Designing an antibody against an ACT domain-containing protein

A valine at the end of a helix offers a small hydrophobic foothold on the surface of our target, an ACT domain-containing protein from Motiliproteus. The site around it is mostly helical, with alanines and other nonpolar side chains alongside glutamates and arginines. The binder is an antibody Fv, numbered sequentially along each chain.

Target sequence: MHRQMTVVSQDRPGLLVEVTSLLAEAGIDIRDLDSQEVGGQQFLKLICSDYDRGLAVLTAVGFQVIAQETVLIRLEDRPGALAQVARQLAEESVAVRGISLIQQSEGVGLVAISSDNDRRVREIFADALIN

Starting antibody: VH: QVQLQESGPGLVAPSQSLSITCTVSGFSSTLYVDNWVRQPPGKGLEWLGMISSGGSTSYNSALKSRLSISKDNSKSQVFLKMNSLHTDDTARYYCARWGTRYMDYWGQGTTVTVSS VL: DIVLTQSPASLSASVGETVTITCRASGNVYELLAWYQQKQGKSPQLLVYYANKLADGVPSRFSGSGSGTQYSLKINSLQPDDFGSYYCQHLLQGATFGGGTKLEIK

Computed backbone of the complex, before any changes:
Amino acid sequence: MHRQMTVVSQDRPGLLVEVTSLLAEAGIDIRDLDSQEVGGQQFLKLICSDYDRGLAVLTAVGFQVIAQETVLIRLEDRPGALAQVARQLAEESVAVRGISLIQQSEGVGLVAISSDNDRRVREIFADALIN
Amino acid sequence: QVQLQESGPGLVAPSQSLSITCTVSGFSSTLYVDNWVRQPPGKGLEWLGMISSGGSTSYNSALKSRLSISKDNSKSQVFLKMNSLHTDDTARYYCARWGTRYMDYWGQGTTVTVSS
Amino acid sequence: DIVLTQSPASLSASVGETVTITCRASGNVYELLAWYQQKQGKSPQLLVYYANKLADGVPSRFSGSGSGTQYSLKINSLQPDDFGSYYCQHLLQGATFGGGTKLEIK
Repeated sequence: MHRQMTVVSQDRPGLLVEVTSLLAEAGIDIRDLDSQEVGGQQFLKLICSDYDRGLAVLTAVGFQVIAQETVLIRLEDRPGALAQVARQLAEESVAVRGISLIQQSEGVGLVAISSDNDRRVREIFADALIN
Repeated sequence: QVQLQESGPGLVAPSQSLSITCTVSGFSSTLYVDNWVRQPPGKGLEWLGMISSGGSTSYNSALKSRLSISKDNSKSQVFLKMNSLHTDDTARYYCARWGTRYMDYWGQGTTVTVSS
Repeated sequence: DIVLTQSPASLSASVGETVTITCRASGNVYELLAWYQQKQGKSPQLLVYYANKLADGVPSRFSGSGSGTQYSLKINSLQPDDFGSYYCQHLLQGATFGGGTKLEIK
């Protein structure tokens, strides 16, 4: 299984070196790596040779890591934006297990969604999809 | 040369609060986790909690309601606070810094005695 | 919370013997496991990290092994300087220690 995880961090020099060095020391190969900046945050999307170990290693040192099953979207940060996302998912018969605002910067909100149908959530919010 | 040094009160009365400071020098990496560990006389090591270089904290679940860990990066200091002390909190208290390896750097520890 | 159960709690052995100390986790720790030696009156010192990597300066007669929930520290050809207490620790949330193993030289 080629499960992706996403490291979320404030933009900083050396983030890529820190993440790759940590995984190498733990004996975990990186099979794929992509970097993206949104709203002043850096997102390292990576596929490890061992997903569960990679997730454990990164979280153990305090990185914020978004698991494959969690959908991450960006929204304009306005009153009721989170409620509108929840209403739209309910109208589409998607059971939301969790929804949270991760970060707000310059009028942009980053929203994490855990549901019973992650594929459908990605379809509904394709234009806002980060991961 | 990495050095960690704990500074604490020595003797504290029950029901009061404990504050210990760990001063860190000689460390150049930006990725690390600072841990607090205690050892009651004649007993094993007990992990208390941690604070990452990015400020994330985690605590021993049995003690969480009484613990607070914070830091001051400008002074290279990490702080442990423990409230509502009991005599069972008598121990040697260590700070330890974990880089890419577990608790690779340890202080000498400071003894705290909780007694009336 | 993951609990580490160390065994034996104490052990007596002769110089030159080989001993093995075990650490069992209540759940998978993903090889995020360290071993420490603590000599009387001293701070703990790292021996092994990531289950099987030796810390700098540790003699090769020490070795770590294991995966999942079962881990071991092996000390070949015991020396007088090896007696003391040994602890395992995992790095996950609630980074707990095992209860310790006191190694006494006969």

In the starting model, heavy L31, V33 and W98 gather around that valine, target V61, while heavy T30 hydrogen bonds to target E18. Light Y30, E31 and L32 cover the helix around target R53, and light Y49 and Y50 meet target E25.

Each candidate is made by mutating the incumbent, the best design so far. All structures here, and all verdicts on whether binding rises, falls or holds steady, come from computation rather than measurement.

1. Heavy L31->K + light Y50->N is predicted to be strongly deleterious. In the incumbent, heavy L31 of CDR-H1 nestles against target E18, V61 and F63, and light Y50 of CDR-L2 lies over target E25 and A26. The candidate cannot be placed reliably on the target, so its contacts are unknown. A charge beside hydrophobic residues could be costly, as could the loss of a broad aromatic ring, but the two effects cannot be separated.

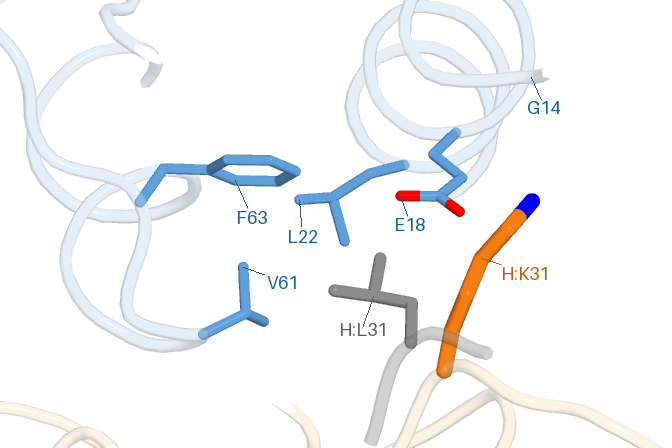
Heavy L31->K is overlaid on the incumbent's pose, with the old side chain in gray, the new one in orange, and target residues including E18, V61 and F63 in blue. The close-ups each come from a single predicted structure, whose polar contacts are dashed; the description keeps to bonds found in a majority of the models.

2. With light Y49->D, predicted affinity decreases sharply. This framework tyrosine leans against target E25 and hydrogen bonds to it. No dependable binding mode emerges for the mutant, but aspartate would bring a negative charge near that glutamate. Repulsion is a plausible cause, and may matter more than the missing hydrogen bond.

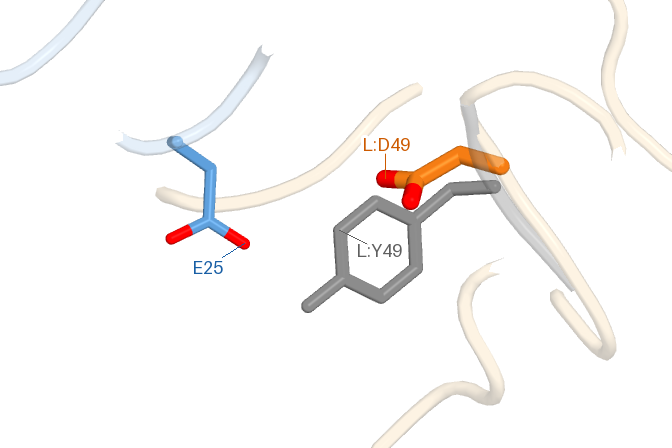
Light Y49->D is overlaid on the incumbent's pose beside target E25.

3. Light E31->I + light L32->Y + light L91->I is expected to be a much weaker binder. In CDR-L1, E31 forms a salt bridge with target R53, and L32 fits against target A56 and V57. Light L91, in CDR-L3, only grazes target A60. Isoleucine cannot keep the salt bridge, and tyrosine may be too bulky for the helix face, though the modelled complex is too uncertain to confirm either explanation.

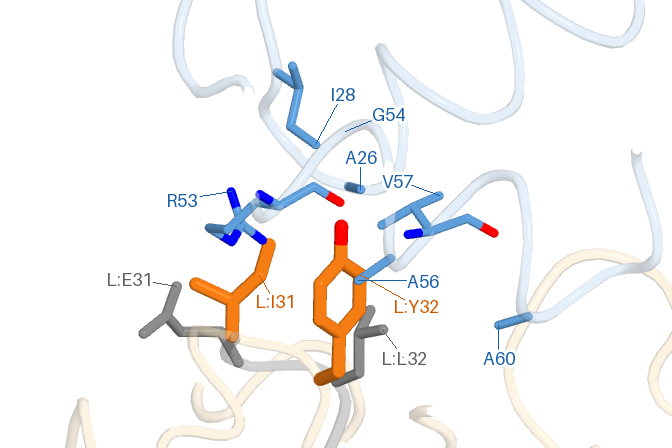
Light L32->Y and light E31->I are set on the incumbent's pose near target R53, A56, V57 and A60.

4. Heavy L31->D + light L32->I brings a large decrease in predicted affinity. Both leucines cover nonpolar surface, the heavy one at target V61 and F63 and the light one at target A56 and V57. The new arrangement is unresolved. Aspartate looks poorly suited to a hydrophobic patch bordered by target E18, although isoleucine's different branching could also disturb the light chain's fit.

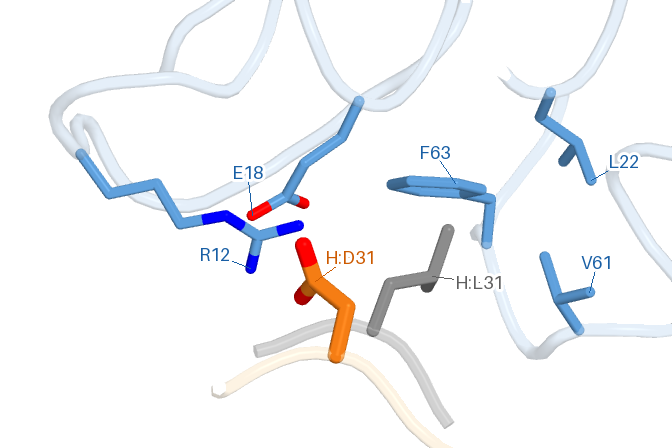
Heavy L31->D is superimposed on the incumbent's pose among target R12, E18, L22, V61 and F63.

5. Heavy L31->Y + light Y30->V is predicted to be deleterious. Light Y30, in CDR-L1, rests along target D52, R53 and A56 and makes a backbone hydrogen bond to R53. Valine would cover less of that surface, while tyrosine at heavy 31 would need more room near target V61 and F63. Without a trustworthy model of the complex, either remains a possible cause.

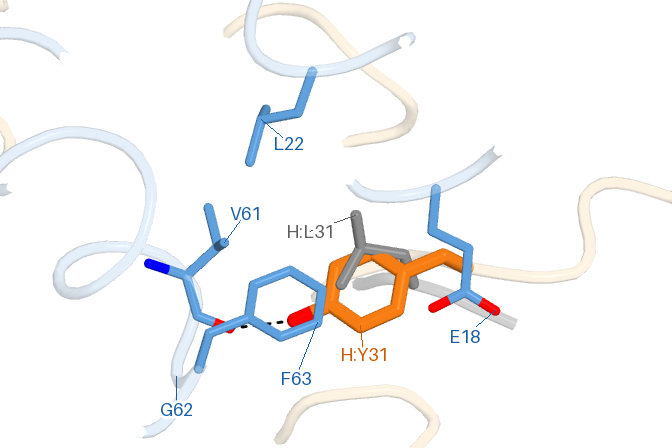
Heavy L31->Y is shown with target E18, L22, V61, G62 and F63.

6. For light E31->Y + light L91->I, predicted affinity decreases steeply. Tyrosine removes the charge that pairs with target R53, and isoleucine reshapes a marginal contact with target A60. The candidate has no well-defined placement. The change at light 31 is a natural suspect, but both candidates that alter it so far also carry light L91->I.

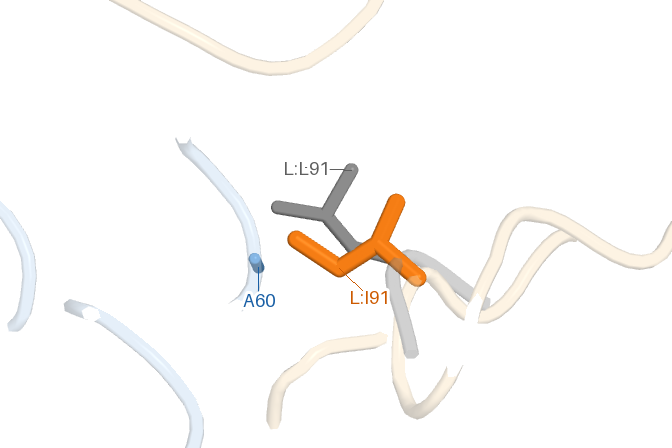
Light L91->I is overlaid on the incumbent's pose next to target A60.

7. Heavy V33->W + heavy T100->H + light Y50->L is predicted to be highly deleterious. Heavy V33 of CDR-H1 sits against target V61, heavy T100 of CDR-H3 skims target E25, and light Y50 covers target E25 and A26. Tryptophan may overfill a space suited to valine, and leucine lacks tyrosine's flat face. The new contacts cannot be established, and no single mutation can be blamed.

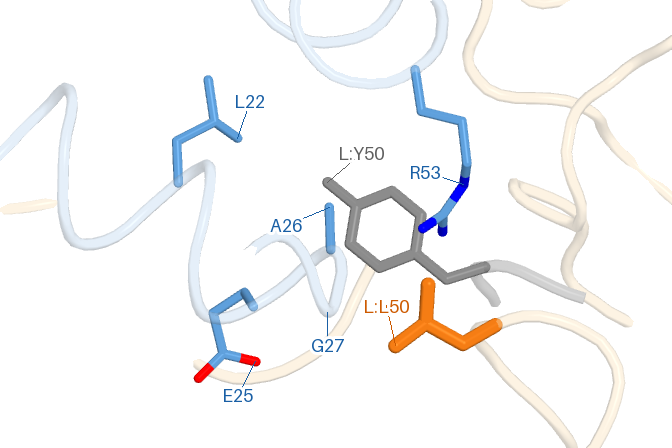
Light Y50->L appears with target L22, E25, A26, G27 and R53.

8. Heavy S52->F + light E31->N is expected to give a far weaker binder. Heavy S52, in CDR-H2, just reaches target V61 and G62, where a phenyl ring might clash. Asparagine at light 31 stays polar but gives up the charge attraction to target R53. Both explanations are tentative, since the candidate settles into no convincing pose. The starting design remains the incumbent.

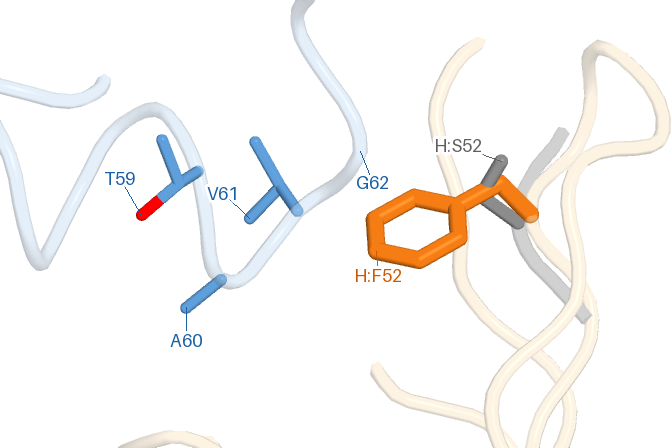
Heavy S52->F is placed on the incumbent's pose near target T59, A60, V61 and G62.

9. Heavy T100->V is predicted to be beneficial and is carried forward. Valine replaces threonine's hydroxyl with a methyl group while keeping its size and branching, and both residues only brush target E25. Elsewhere, heavy S56 in CDR-H2 gains a hydrogen bond to the backbone of target G62. A less polar CDR-H3 may seat the heavy chain better, although the contacts at the mutated position do not explain the gain.

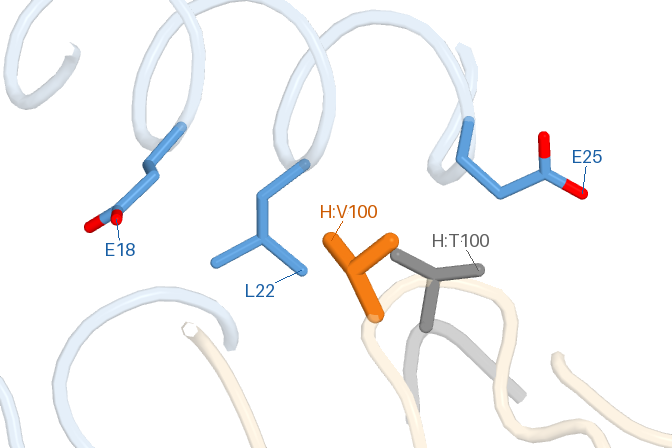
Heavy T100->V is shown beside target E18, L22 and E25.

10. With heavy S58->N + light A95->S, predicted affinity increases, and both mutations join the incumbent. Neither position, in CDR-H2 and CDR-L3 respectively, touches the target consistently before or after. The salt bridge between light E31 and target R53 even disappears from the model, so a design can improve without it. The contacts leave this result unexplained, though an indirect effect on loop shape is possible.

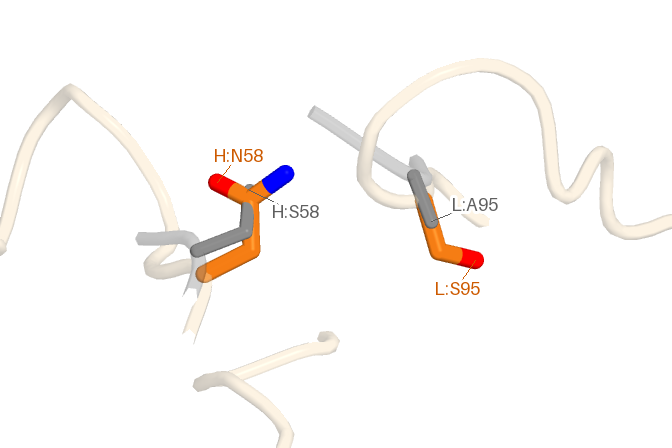
Heavy S58->N and light A95->S are shown, with no target residue near enough to draw.

11. Heavy V33->D is predicted to be severely deleterious. The incumbent's valine makes a nonpolar contact with target V61, whereas the mutant cannot be positioned with any certainty. Burying aspartate there would strip water from a charged group without offering it a partner. Because this mutation comes alone, it is good evidence that heavy 33 is a poor place for a negative charge.

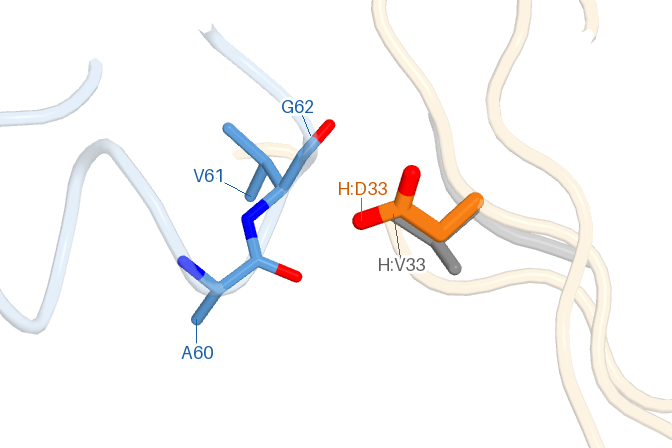
Heavy V33->D is overlaid on the incumbent's pose by target A60, V61 and G62.

12. Heavy T30->N + heavy L31->Y + light Y50->F is expected to be a weaker binder. Heavy 30 trades its hydrogen bond to target E18 for one to the backbone of target P13. At heavy 31, tyrosine keeps target E18 and F63 but leaves L22 and V61, reaching instead to G14, L15 and a hydrogen bond with the backbone of R12. Light F50 retains target E25 and A26 and adds V57. Elsewhere, heavy S29 bonds to target E18, heavy S52 meets target G62 and the light E31 salt bridge returns, but heavy S56 loses its bond to G62. The new contacts may not repay the loss of that bond and of the hydrophobic fit at heavy 31.

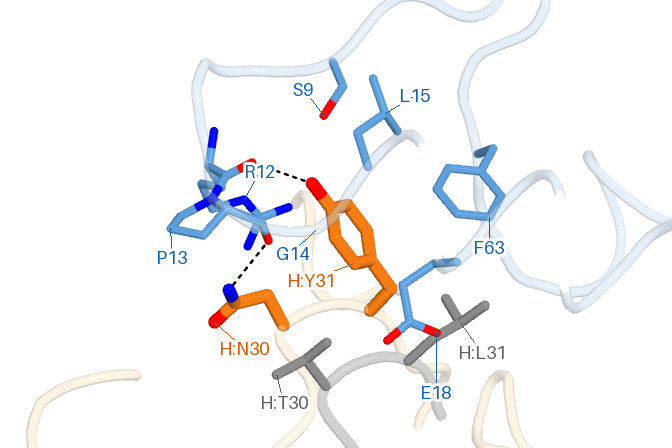
Heavy L31->Y and heavy T30->N appear with target R12, P13, G14, L15, E18 and F63.

13. Heavy Y102->V + heavy M103->Q + light Y49->R is expected to be a stronger binder and becomes the incumbent. In CDR-H3, heavy 102 goes from no stable contact to a glancing one with target E25, while heavy 103 makes none in either form. Light 49 gives up its hydrogen bond and packing with E25. Meanwhile, light E31 regains its salt bridge to target R53 and light Y50 reaches target V57, though light Y30 loses target A56 and its backbone bond to R53. Arginine may suit the acidic neighborhood better than aspartate did, but it forms no lasting contact, and the gain belongs to the three mutations together.

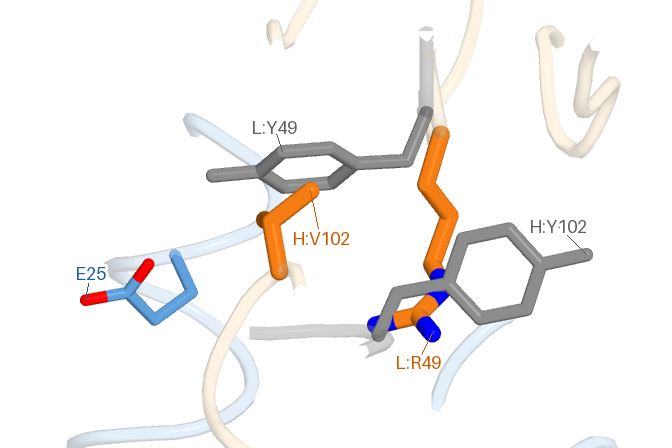
Light Y49->R and heavy Y102->V are shown with target E25.

14. With heavy L31->W, predicted affinity decreases. Tryptophan meets target E18, V61 and F63 just as leucine does, so the contact partners alone do not explain the loss. The larger, more rigid ring probably fits the patch less comfortably. This single mutation supports what the combinations containing lysine, aspartate and tyrosine could only suggest: leucine's moderate size and nonpolar character suit this position.

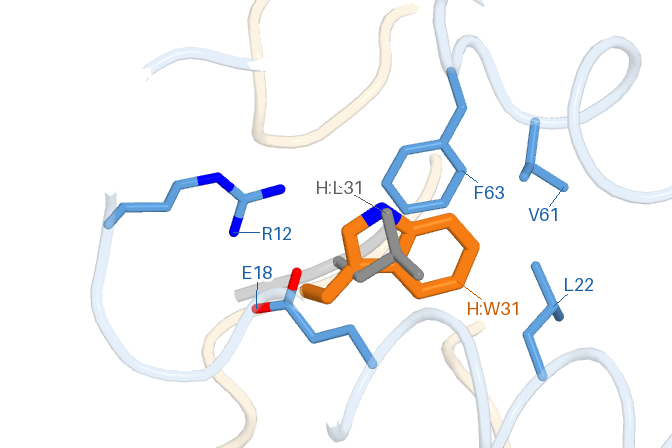
Heavy L31->W sits among target R12, E18, L22, V61 and F63.

15. Heavy S56->T + light K53->R is predicted to be neutral, so the incumbent stays. Threonine keeps a hydroxyl and, like serine, lies against target G62 and hydrogen bonds to its backbone. In CDR-L2, arginine keeps lysine's charge and its faint contacts with target E25, A26 and G27, adding an equally faint one with A24. Preserving the chemistry at both positions probably accounts for the similar result.

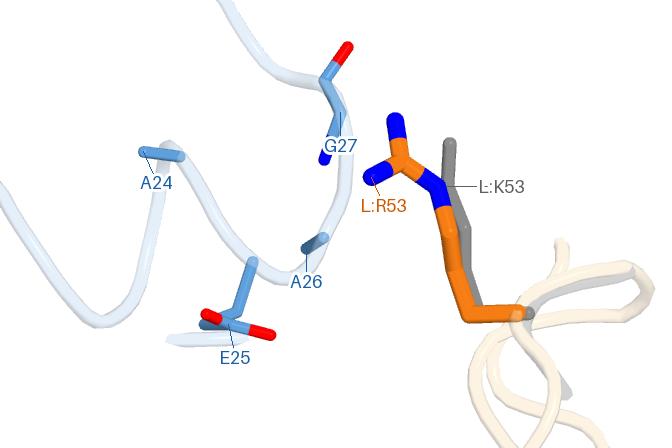
Light K53->R is shown near target A24, E25, A26 and G27.

The best design overall is candidate 13, which is expected to be a much stronger binder than the start and has a confidently modelled interface. It carries heavy S58->N + heavy T100->V + heavy Y102->V + heavy M103->Q + light Y49->R + light A95->S.

Final antibody: VH: QVQLQESGPGLVAPSQSLSITCTVSGFSSTLYVDNWVRQPPGKGLEWLGMISSGGSTNYNSALKSRLSISKDNSKSQVFLKMNSLHTDDTARYYCARWGVRVQDYWGQGTTVTVSS VL: DIVLTQSPASLSASVGETVTITCRASGNVYELLAWYQQKQGKSPQLLVRYANKLADGVPSRFSGSGSGTQYSLKINSLQPDDFGSYYCQHLLQGSTFGGGTKLEIK

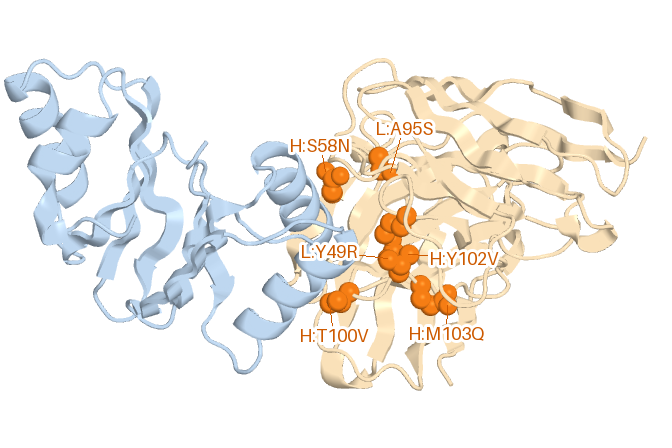
The final complex is shown with the target in pale blue, the antibody in pale orange, and side chains that differ from the start as orange spheres.

What does this target want from a binder? Around target V61 and F63, the predictions favor a hydrophobic cluster with leucine at heavy 31 and valine at heavy 33, joined by heavy W98, which is never varied. Small hydroxyl side chains supply the neighboring hydrogen bonds: threonine at heavy 30 for target E18, and serine or threonine at heavy 56 for the backbone of target G62. At heavy 100, valine is preferred to threonine and rests against target S21 in the final model.

On the light chain, the predictions favor keeping Y30 against target D52 and R53, an acidic E31 opposite R53, L32 over target A56 and V57, and the Y50 ring across target E25, A26 and V57. These positions are only tested in combinations, so their individual requirements are less certain.

The clearest things to avoid are a negative charge at heavy 33 or light 49 and an oversized ring at heavy 31. Every predicted gain here comes from changes at the edge of the interface or beyond it, with the hydrophobic residues around target V61 left intact.